The target is the azaphilone pigments biosynthesis cluster protein L N-terminal domain-containing protein from Colletotrichum, or possibly one domain of it.

Target sequence: MDPFSITVGVVGLMATGSKVMDILKTLSDSSKGIDERVRALIGEVETFNRVLGSTKATLESRELRPLFHSTGHLADHWRNIAACIRDGEKSMADFASAFEKVDKSVRFMDSARKALRLKAALDDVAAFQRRLSSCRDTIQLSLQAALLWVIARFPSG

Starting minibinder: SEEDREEALRELIEAAASRAGVDPDPARSYYESVAEETGLSAERAREILSALRSLPNDDLSGLRDLAERAVRRA

Backbone model:
Amino acid sequence: MDPFSITVGVVGLMATGSKVMDILKTLSDSSKGIDERVRALIGEVETFNRVLGSTKATLESRELRPLFHSTGHLADHWRNIAACIRDGEKSMADFASAFEKVDKSVRFMDSARKALRLKAALDDVAAFQRRLSSCRDTIQLSLQAALLWVIARFPSG
Amino acid sequence: SEEDREEALRELIEAAASRAGVDPDPARSYYESVAEETGLSAERAREILSALRSLPNDDLSGLRDLAERAVRRA
């Protein structure tokens, strides 16, 4: 897996994450009581997208990009990030699909009853949140290791 | 000394894991690999640790800037 393929995957996953965030915000807005689980999940998706944005910025760095493309020493880190992009995309797609199924089943309910049913379906959200958190941590750890490799390779001064 | 190097590396691993918000134990292999591939000395590890501690928490932009400066100096 090379850094260009990772960059393309990151951009796609950021777009998917933004769509999931829009779904969650719509659910939050349609409810009179703000559910802490929905708010926490919005925060988790926002944090995940920020880590993806940092990954994209790092891979597109004018100074670092030639080094990232020319070395094999970072291959394990690219592989870990790529796996997390795939897992994140699957997790986001599964969530969106589950939301769509619930949304269809409540299509003709009033707004309050629909929102309550959709919020109740969020009881299964813990696995989704855990997956996102794990992927975020792995991406951040792998990217830090790659940056530290660069710093350590070039002595100061 | 090898003992001095191991201590410096342990401190660096703990600081880097703390920035990522992860347990240092699972993170160790990532950073030990970096140290081995670069021949990281105790002195260099402490320089990196000092720079890392001066950065804002959870901000990869600061770490990216350090890496970019290192490349520019080379």
């Amino acid at each position: 897996m090379d850094p260009f393929s990772i960059t393309v995957g990151v951009v796609g996953l950021m777009a998917t994450g933004s769509k999931v965030m829009d779904i969650l915000k719509t659910l939050s807005d349609s409810s009179k009581g703000i559910d802490e689980r929905v708010r926490a999940l919005i925060g988790e998706v926002e944090t995940f997208n920020r880590v993806l944005g940092s990954t994209k910025a790092t891979l597109e760095s004018r100074e670092l990009r030639p080094l990232f493309h020319s070395t094999g020493h970072l291959a394990d880190h690219w592989r870990n990030i790529a796996a997390c992009i795939r897992d994140g995309e699957k997790s986001m797609a599964d969530f969106a699909s589950a939301f769509e199924k619930v949304d269809k089943s409540v299509r003709f309910m009033d707004s309050a009853r629909k929102a309550l049913r959709l919020k109740a379906a969020l009881d299964d959200v813990a696995a989704f949140q855990r997956r996102l958190s794990s992927c975020r941590d792995t991406i951040q750890l792998s990217l830090q290791a790659a940056l530290l490799w660069v710093i350590a390779r070039f002595p100061s001064g | 000394s090898e003992e001095d190097r191991e201590e410096a590396l342990r401190e660096l691993i703990e600081a880097a894991a703390s920035r990522a918000g992860v347990d240092p134990d699972p993170a160790r292999s990532y950073y030990e690999s970096v140290a081995e591939e670069t021949g990281l000395s105790a002195e260099r590890a402490r320089e990196i640790l000092s720079a890392l501690r001066s950065l804002p928490n959870d901000d990869l932009s600061g770490l990216r800037d350090l890496a970019e400066r290192a490349v520019r100096r080379a």

All structures and outcomes below are a prediction model's estimates of the interface, not laboratory measurements.

Step 1 edits the binder with Tyr30Arg + Asp58Glu. Tyr30, in helix 2, lies against target His77 and Leu141 and hydrogen-bonds to Asn80, while loop residue Asp58 grazes target Gln140. The modelled interface deteriorates sharply. Glu58 reaches target Arg50 and Ser54, but Arg30 retains only Leu141. A flexible, charged chain is probably a poor substitute for the ring here, and the starting design remains the current lead.

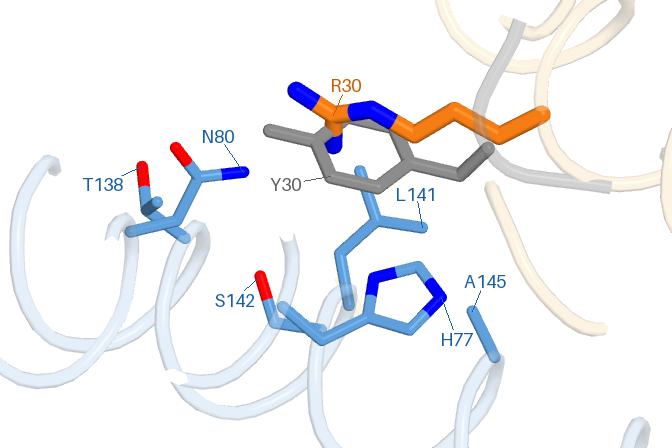
Tyr30Arg near target His77, Asn80 and Leu141, with the old side chain gray, the new one orange and target residues blue. Dashes in these pictures mark polar contacts in a single prediction; the text follows the consensus of the predictions, so the two can differ.

Step 2 is Ala20Ser + Val22Ile. Binder Ala20, in helix 1, only brushes target Gln140 and Gln144, and Val22, in the following loop, meets Asp137 and Leu141. The pair is predicted to improve binding and is carried forward in the current lead. Ser20 hydrogen-bonds to target Gln144, which loses its backbone bond with binder Ala16, and Ile22 extends to target Gln140. The added hydroxyl and larger nonpolar surface may both help.

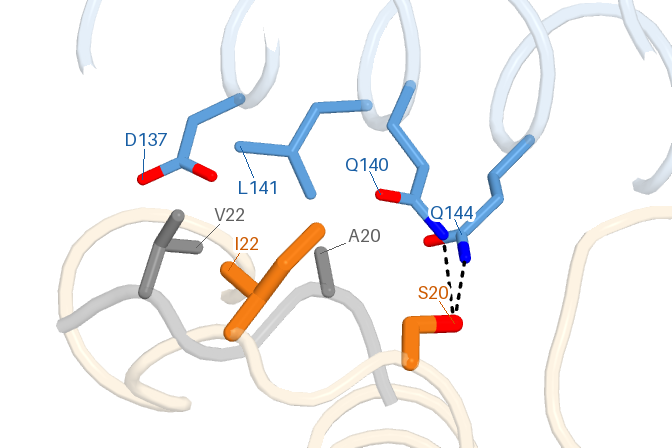
Val22Ile and Ala20Ser beside target Asp137, Gln140, Leu141 and Gln144.

Step 3 introduces Thr38His + Ala45Ile. Binder Thr38, in helix 2, rests on target Trp149 and Ala152, whereas Ala45, in helix 3, has no lasting target contact. A large deterioration of the modelled interface follows. His38 keeps both partners, hydrogen-bonds to Trp149 and reaches target Arg153, while Ile45 stays off the target. Although binder Arg44 loses target Pro155, the contacts offer no clear explanation.

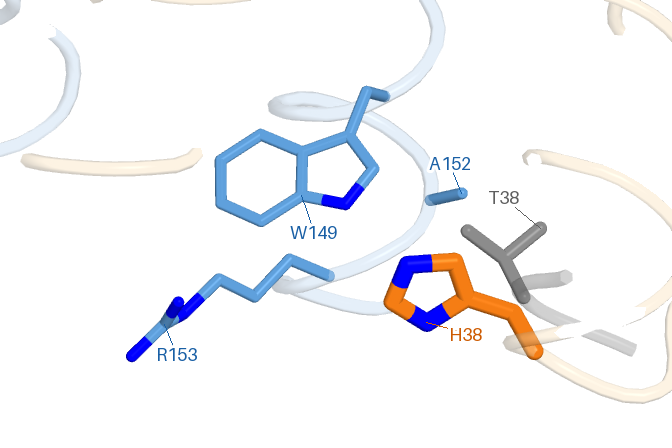
Thr38His with target Trp149, Ala152 and Arg153.

In step 4, the edits are Ile48Phe + Glu68Leu. Binder Ile48, in helix 3, touches target Ile151. Glu68, in helix 4, hydrogen-bonds to target Ser61 and lies against Leu64 and the like-charged Glu63. The combination is predicted to impair binding. Phe48 adds target Gln144, Leu147 and Leu148, but the bond from binder Ser20 to Gln144 disappears. Leu68 removes the charge repulsion along with the bond to Ser61, so lost polar contacts may outweigh the extra packing.

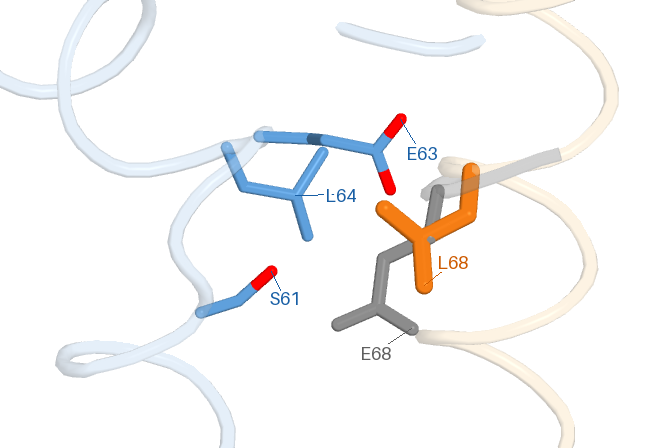
Glu68Leu next to target Ser61, Glu63 and Leu64.

Step 5 pairs Leu40Ile + Glu68His. Binder Leu40, in the loop after helix 2, skims target Ala152, and Glu68 contacts target Ser61, Glu63 and Leu64. The modelled interface deteriorates markedly. Ile40 settles against Ala152 and His68 preserves all the glutamate's partners, with only binder Val71 losing target Glu63. The contacts do not account for a loss this large.

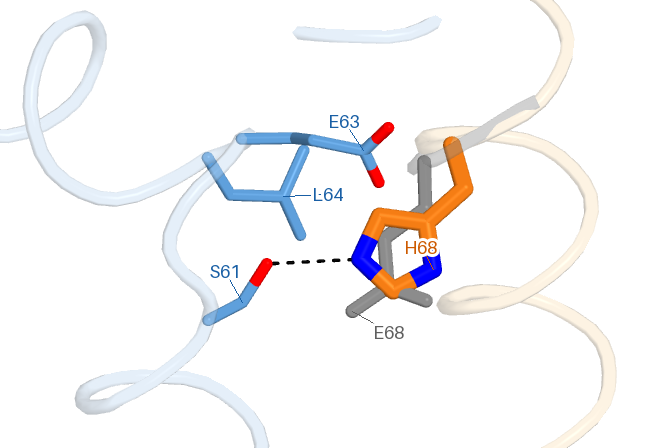
Glu68His among target Ser61, Glu63 and Leu64.

Step 6 makes Val34Ile + Leu60Phe. Binder Val34, in helix 2, nestles among target Ala145, Leu148 and Trp149, and Leu60, in the loop before helix 4, meets Ser54, Leu143 and Gln144. Here the modelled interface deteriorates. Phe60 adds target Gln140, which binder Ile22 loses, and Ile34 no longer touches Leu148. Extra bulk at either site may disturb the fit.

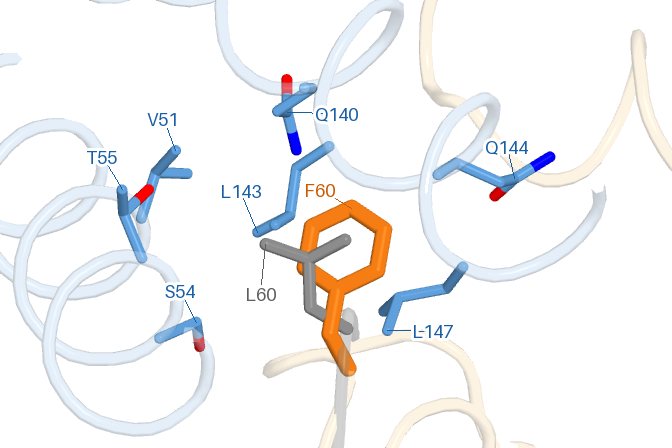
Leu60Phe near target Ser54, Gln140, Leu143 and Gln144.

Step 7 applies Ala27Glu + Arg73Lys. Binder Ala27, in helix 2, and Arg73, in helix 4, make only glancing contact with target Leu141 and Gly157, respectively. The edits are predicted to impair binding severely, and the model cannot place the binder reliably. A carboxylate beside nonpolar Leu141 is a plausible cause, although the conservative lysine edit cannot be excluded.

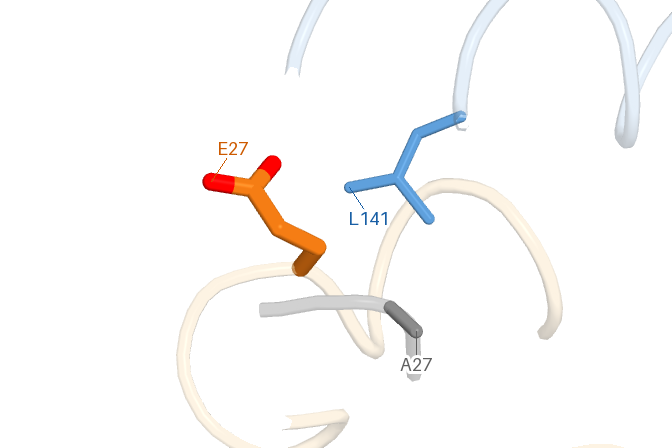
Ala27Glu beside target Leu141, with the variant overlaid on the current lead's pose.

Step 8 is Leu40Val + Glu47Leu. Binder Leu40 lightly touches target Ala152, and Glu47, in helix 3, hydrogen-bonds to target Ser156. The modelled interface deteriorates greatly. Val40 meets Ala152, but Leu47 cannot form the side-chain bond and leaves the target, and binder Glu37 loses its bond to target His73. These polar losses may be responsible, or the loop may tolerate a beta-branched residue poorly, which would also fit step 5.

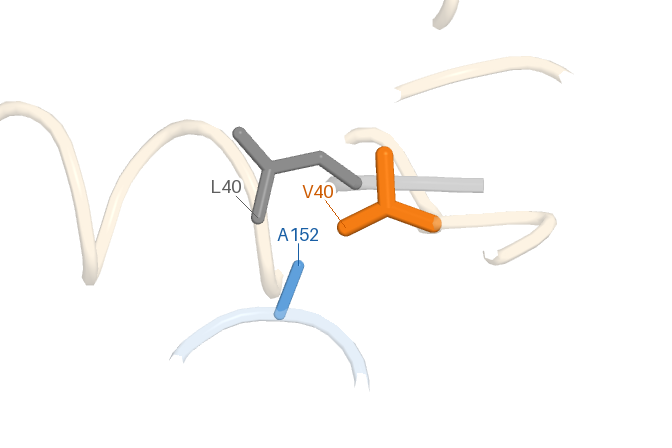
Leu40Val next to target Ala152.

Step 9 combines Tyr30Arg + Val34Leu in binder helix 2. In the current lead, Tyr30 covers target Leu141, Ser142 and Ala145, and Val34 adjoins it on Ala145, Leu148 and Trp149. Binding is predicted to be strongly impaired, with no dependable docked arrangement. Putting a charge and a longer side chain on this largely nonpolar strip probably spoils its fit, consistent with steps 1 and 6.

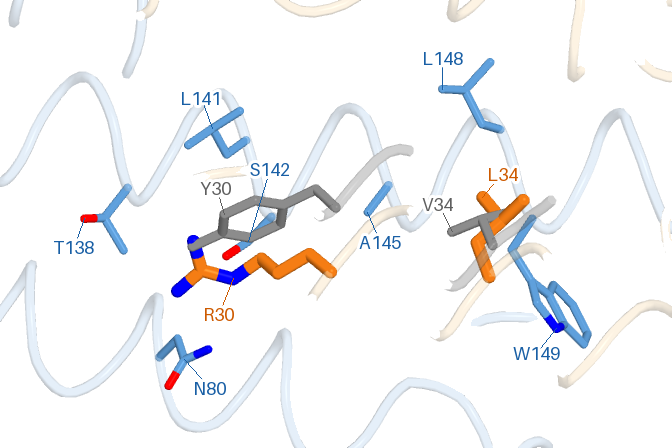
Tyr30Arg and Val34Leu facing target Leu141, Ser142, Ala145, Leu148 and Trp149.

Step 10 changes helix 4 with Leu66Glu + Ala67Leu. Binder Leu66 leans on target Ile151, and Ala67 is tucked against target Leu64, Val150 and Ile151. The modelled interface deteriorates drastically, leaving the binder's position uncertain. Glutamate would bring charge to a hydrophobic patch, and leucine may be too large for the space alanine fills.

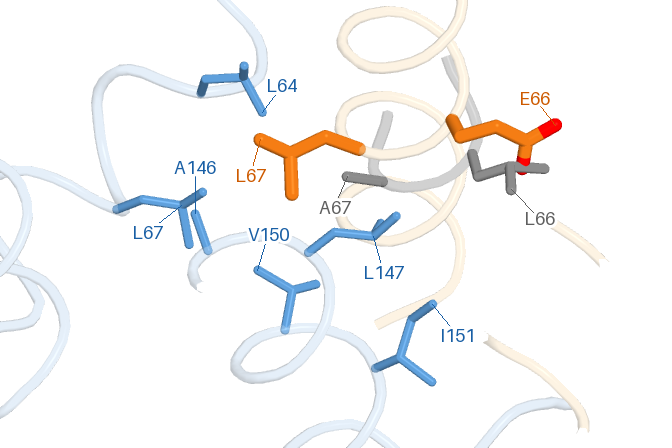
Ala67Leu and Leu66Glu near target Leu64, Val150 and Ile151.

In step 11, the binder receives Tyr31Phe + Leu40Lys. Tyr31, in helix 2, hydrogen-bonds to target Gln144 and lies along Leu148, while Leu40 grazes target Ala152. These edits are predicted to impair binding. Phe31 keeps its partners and adds target Leu141 and Ala145 but lacks the bonding hydroxyl, and Lys40 makes no stable contact. As in step 4, added packing may not compensate for a lost bond to Gln144.

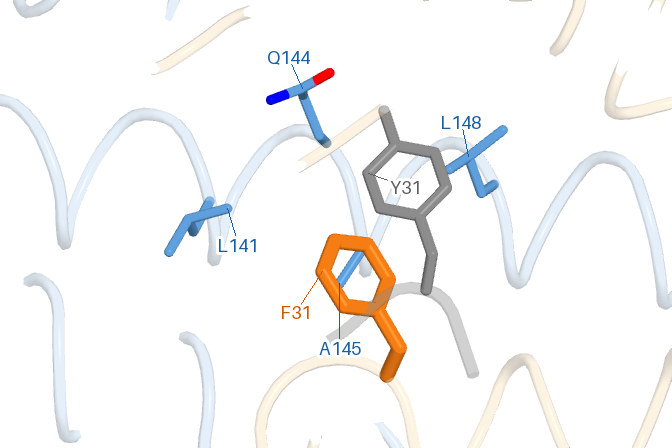
Tyr31Phe with target Leu141, Gln144, Ala145 and Leu148.

Step 12 is Glu37Arg + Arg44Met. Binder Glu37, in helix 2, hydrogen-bonds to target His73. Arg44, in helix 3, bonds to the backbone of target Ile151 and Phe154 and touches Pro155 and Ser156. The modelled interface deteriorates heavily, and no trustworthy pose emerges. Methionine cannot replace arginine's hydrogen bonds at the end of the target helix, and the charge reversal beside His73 may add to the damage.

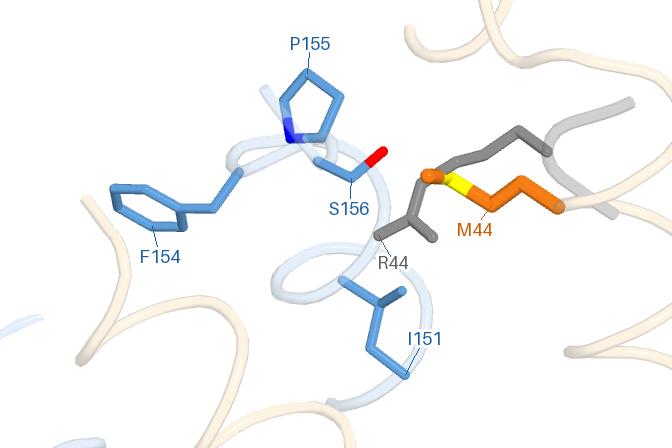
Arg44Met beside target Ile151, Phe154, Pro155 and Ser156.

Step 13 introduces Glu47Asn + Leu66Trp. Binder Glu47 bonds to target Ser156, and Leu66 contacts target Ile151. The prediction is a large impairment of binding. Asn47, perhaps too short, loses Ser156 as leucine does in step 8. Trp66 finds no partner beyond Ile151, and binder Arg64 loses its bond to target Thr58, so the bulky ring may also displace helix 4.

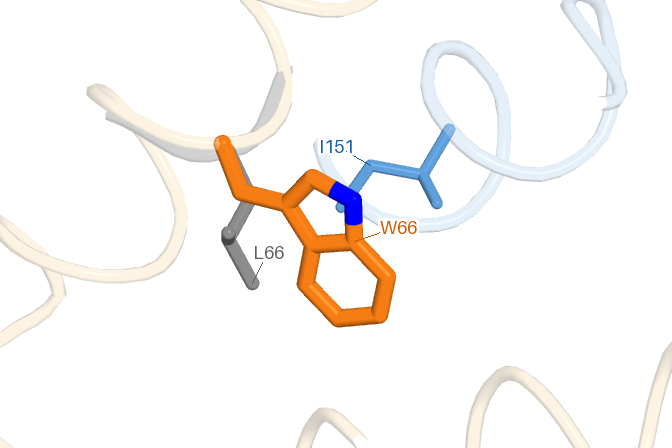
Leu66Trp next to target Ile151.

Step 14 makes Leu60Gly + Arg64Thr. Binder Leu60 lies against target Ser54, Leu143 and Gln144. Arg64, in helix 4, touches target Ala57 and hydrogen-bonds to Thr58 and the Ser54 backbone. The modelled interface improves, and this design becomes the current lead. Gly60 has no persistent target contact, and Thr64 keeps only target Thr58, hydrogen bond included. The contacts alone do not explain the gain, but glycine may relax the loop, and threonine makes its bond with less flexibility to lose.

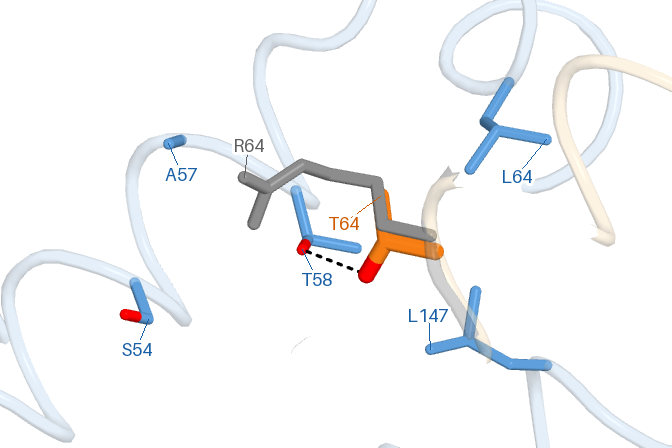
Arg64Thr near target Ser54, Ala57 and Thr58.

Step 15 applies Thr64Arg + Ala70Val in helix 4. Binder Thr64 bonds to target Thr58, and Ala70 touches target Phe154. The pair is predicted to impair binding. Arg64 bonds to target Ser54 and Thr58 and reaches Ala57 and Leu147, and Val70 keeps Phe154, yet binder Ala67 loses target Val150. Either larger side chain might keep the helix from seating closely.

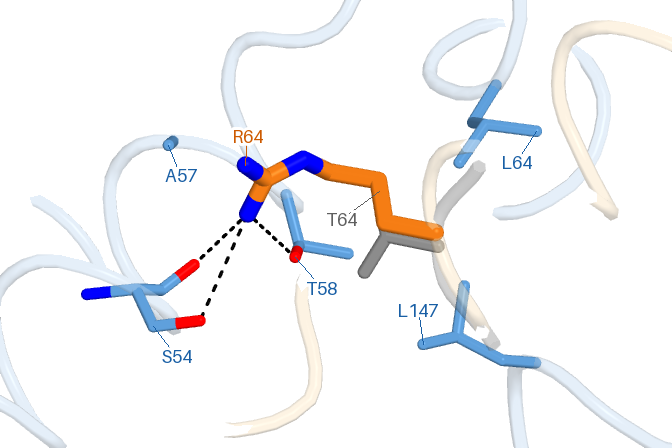
Thr64Arg with target Ser54, Ala57, Thr58 and Leu147.

Step 16 pairs Gly60Leu + Glu68Leu. Binder Gly60 stays clear of the target, while Glu68 bonds to target Ser61 and touches Glu63 and Leu64. The modelled interface deteriorates substantially. Leu60 recovers only target Ser54, and Leu68 again forfeits the bond to Ser61. That loss or a less accommodating loop could explain the result.

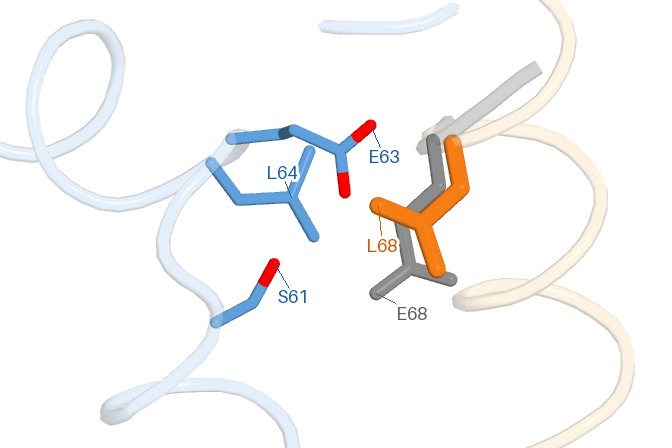
Glu68Leu beside target Ser61, Glu63 and Leu64.

Step 17 is Thr38His + Ala70Val. Binder Thr38 sits on target Trp149 and Ala152, and Ala70 on target Phe154. A steep deterioration of the modelled interface results. His38 hydrogen-bonds to Trp149 and reaches target Arg153, and Val70 adds target Ile151, but binder Ala67 loses target Val150, as in step 15. Both edits also appear in earlier setbacks, which suggests that these sites have little room for larger residues.

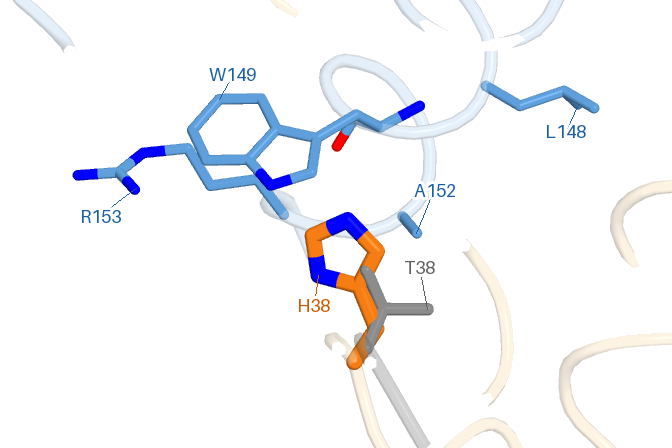
Thr38His among target Leu148, Trp149, Ala152 and Arg153.

The best design overall comes from step 14 and carries Ala20Ser + Val22Ile + Leu60Gly + Arg64Thr. Its interface is confidently modelled, and it is predicted to bind far better than the starting design.

Final minibinder: SEEDREEALRELIEAAASRSGIDPDPARSYYESVAEETGLSAERAREILSALRSLPNDDGSGLTDLAERAVRRA

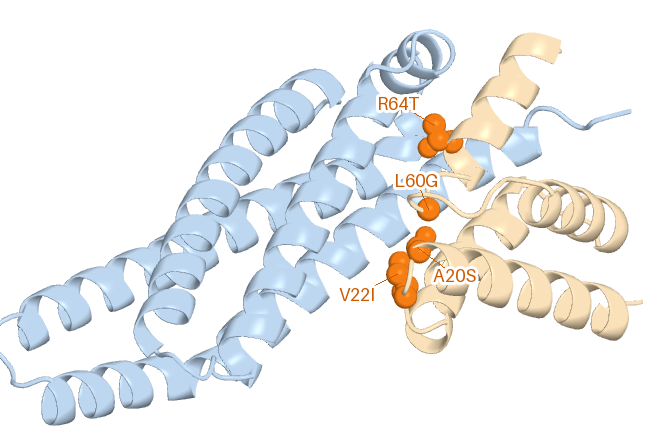
The final complex, with the target pale blue, the binder pale orange and side chains that differ from the start as orange spheres.

Because every step changes a pair of residues, preferences at single positions remain inferences. The predictions favor a binder that covers the target helix from Gln140 to Ala152 with closely fitted, mostly nonpolar side chains. On the binder, these are Ile22 and Tyr30 at target Leu141, Val34 and Thr38 at target Trp149, Leu63 at target Leu147, and Ile48, Leu66 and Ala67 around target Ile151, with a small Ala70 at target Phe154.

They also favor polar partners around this core. Binder Ser20 and Tyr31 offer hydroxyls to target Gln144, Arg44 donates hydrogen bonds to the backbone of target Ile151 and Phe154, and Glu47 reaches target Ser156. Binder Glu37 meets target His73, Thr64 and Glu68 bond to target Thr58 and Ser61, and Arg72 forms a salt bridge with target Glu63. Glycine is preferred at binder position 60, in combination with Thr64.

The predictions weigh against charge at binder positions 27, 30 and 66, extra bulk at 34, 38, 48, 60, 67 and 70, and replacing Leu40 or Glu68 with the residues tried. They also discourage trading hydrogen bonds for nonpolar surface, and a design that touches more of this target is often predicted to bind it less well.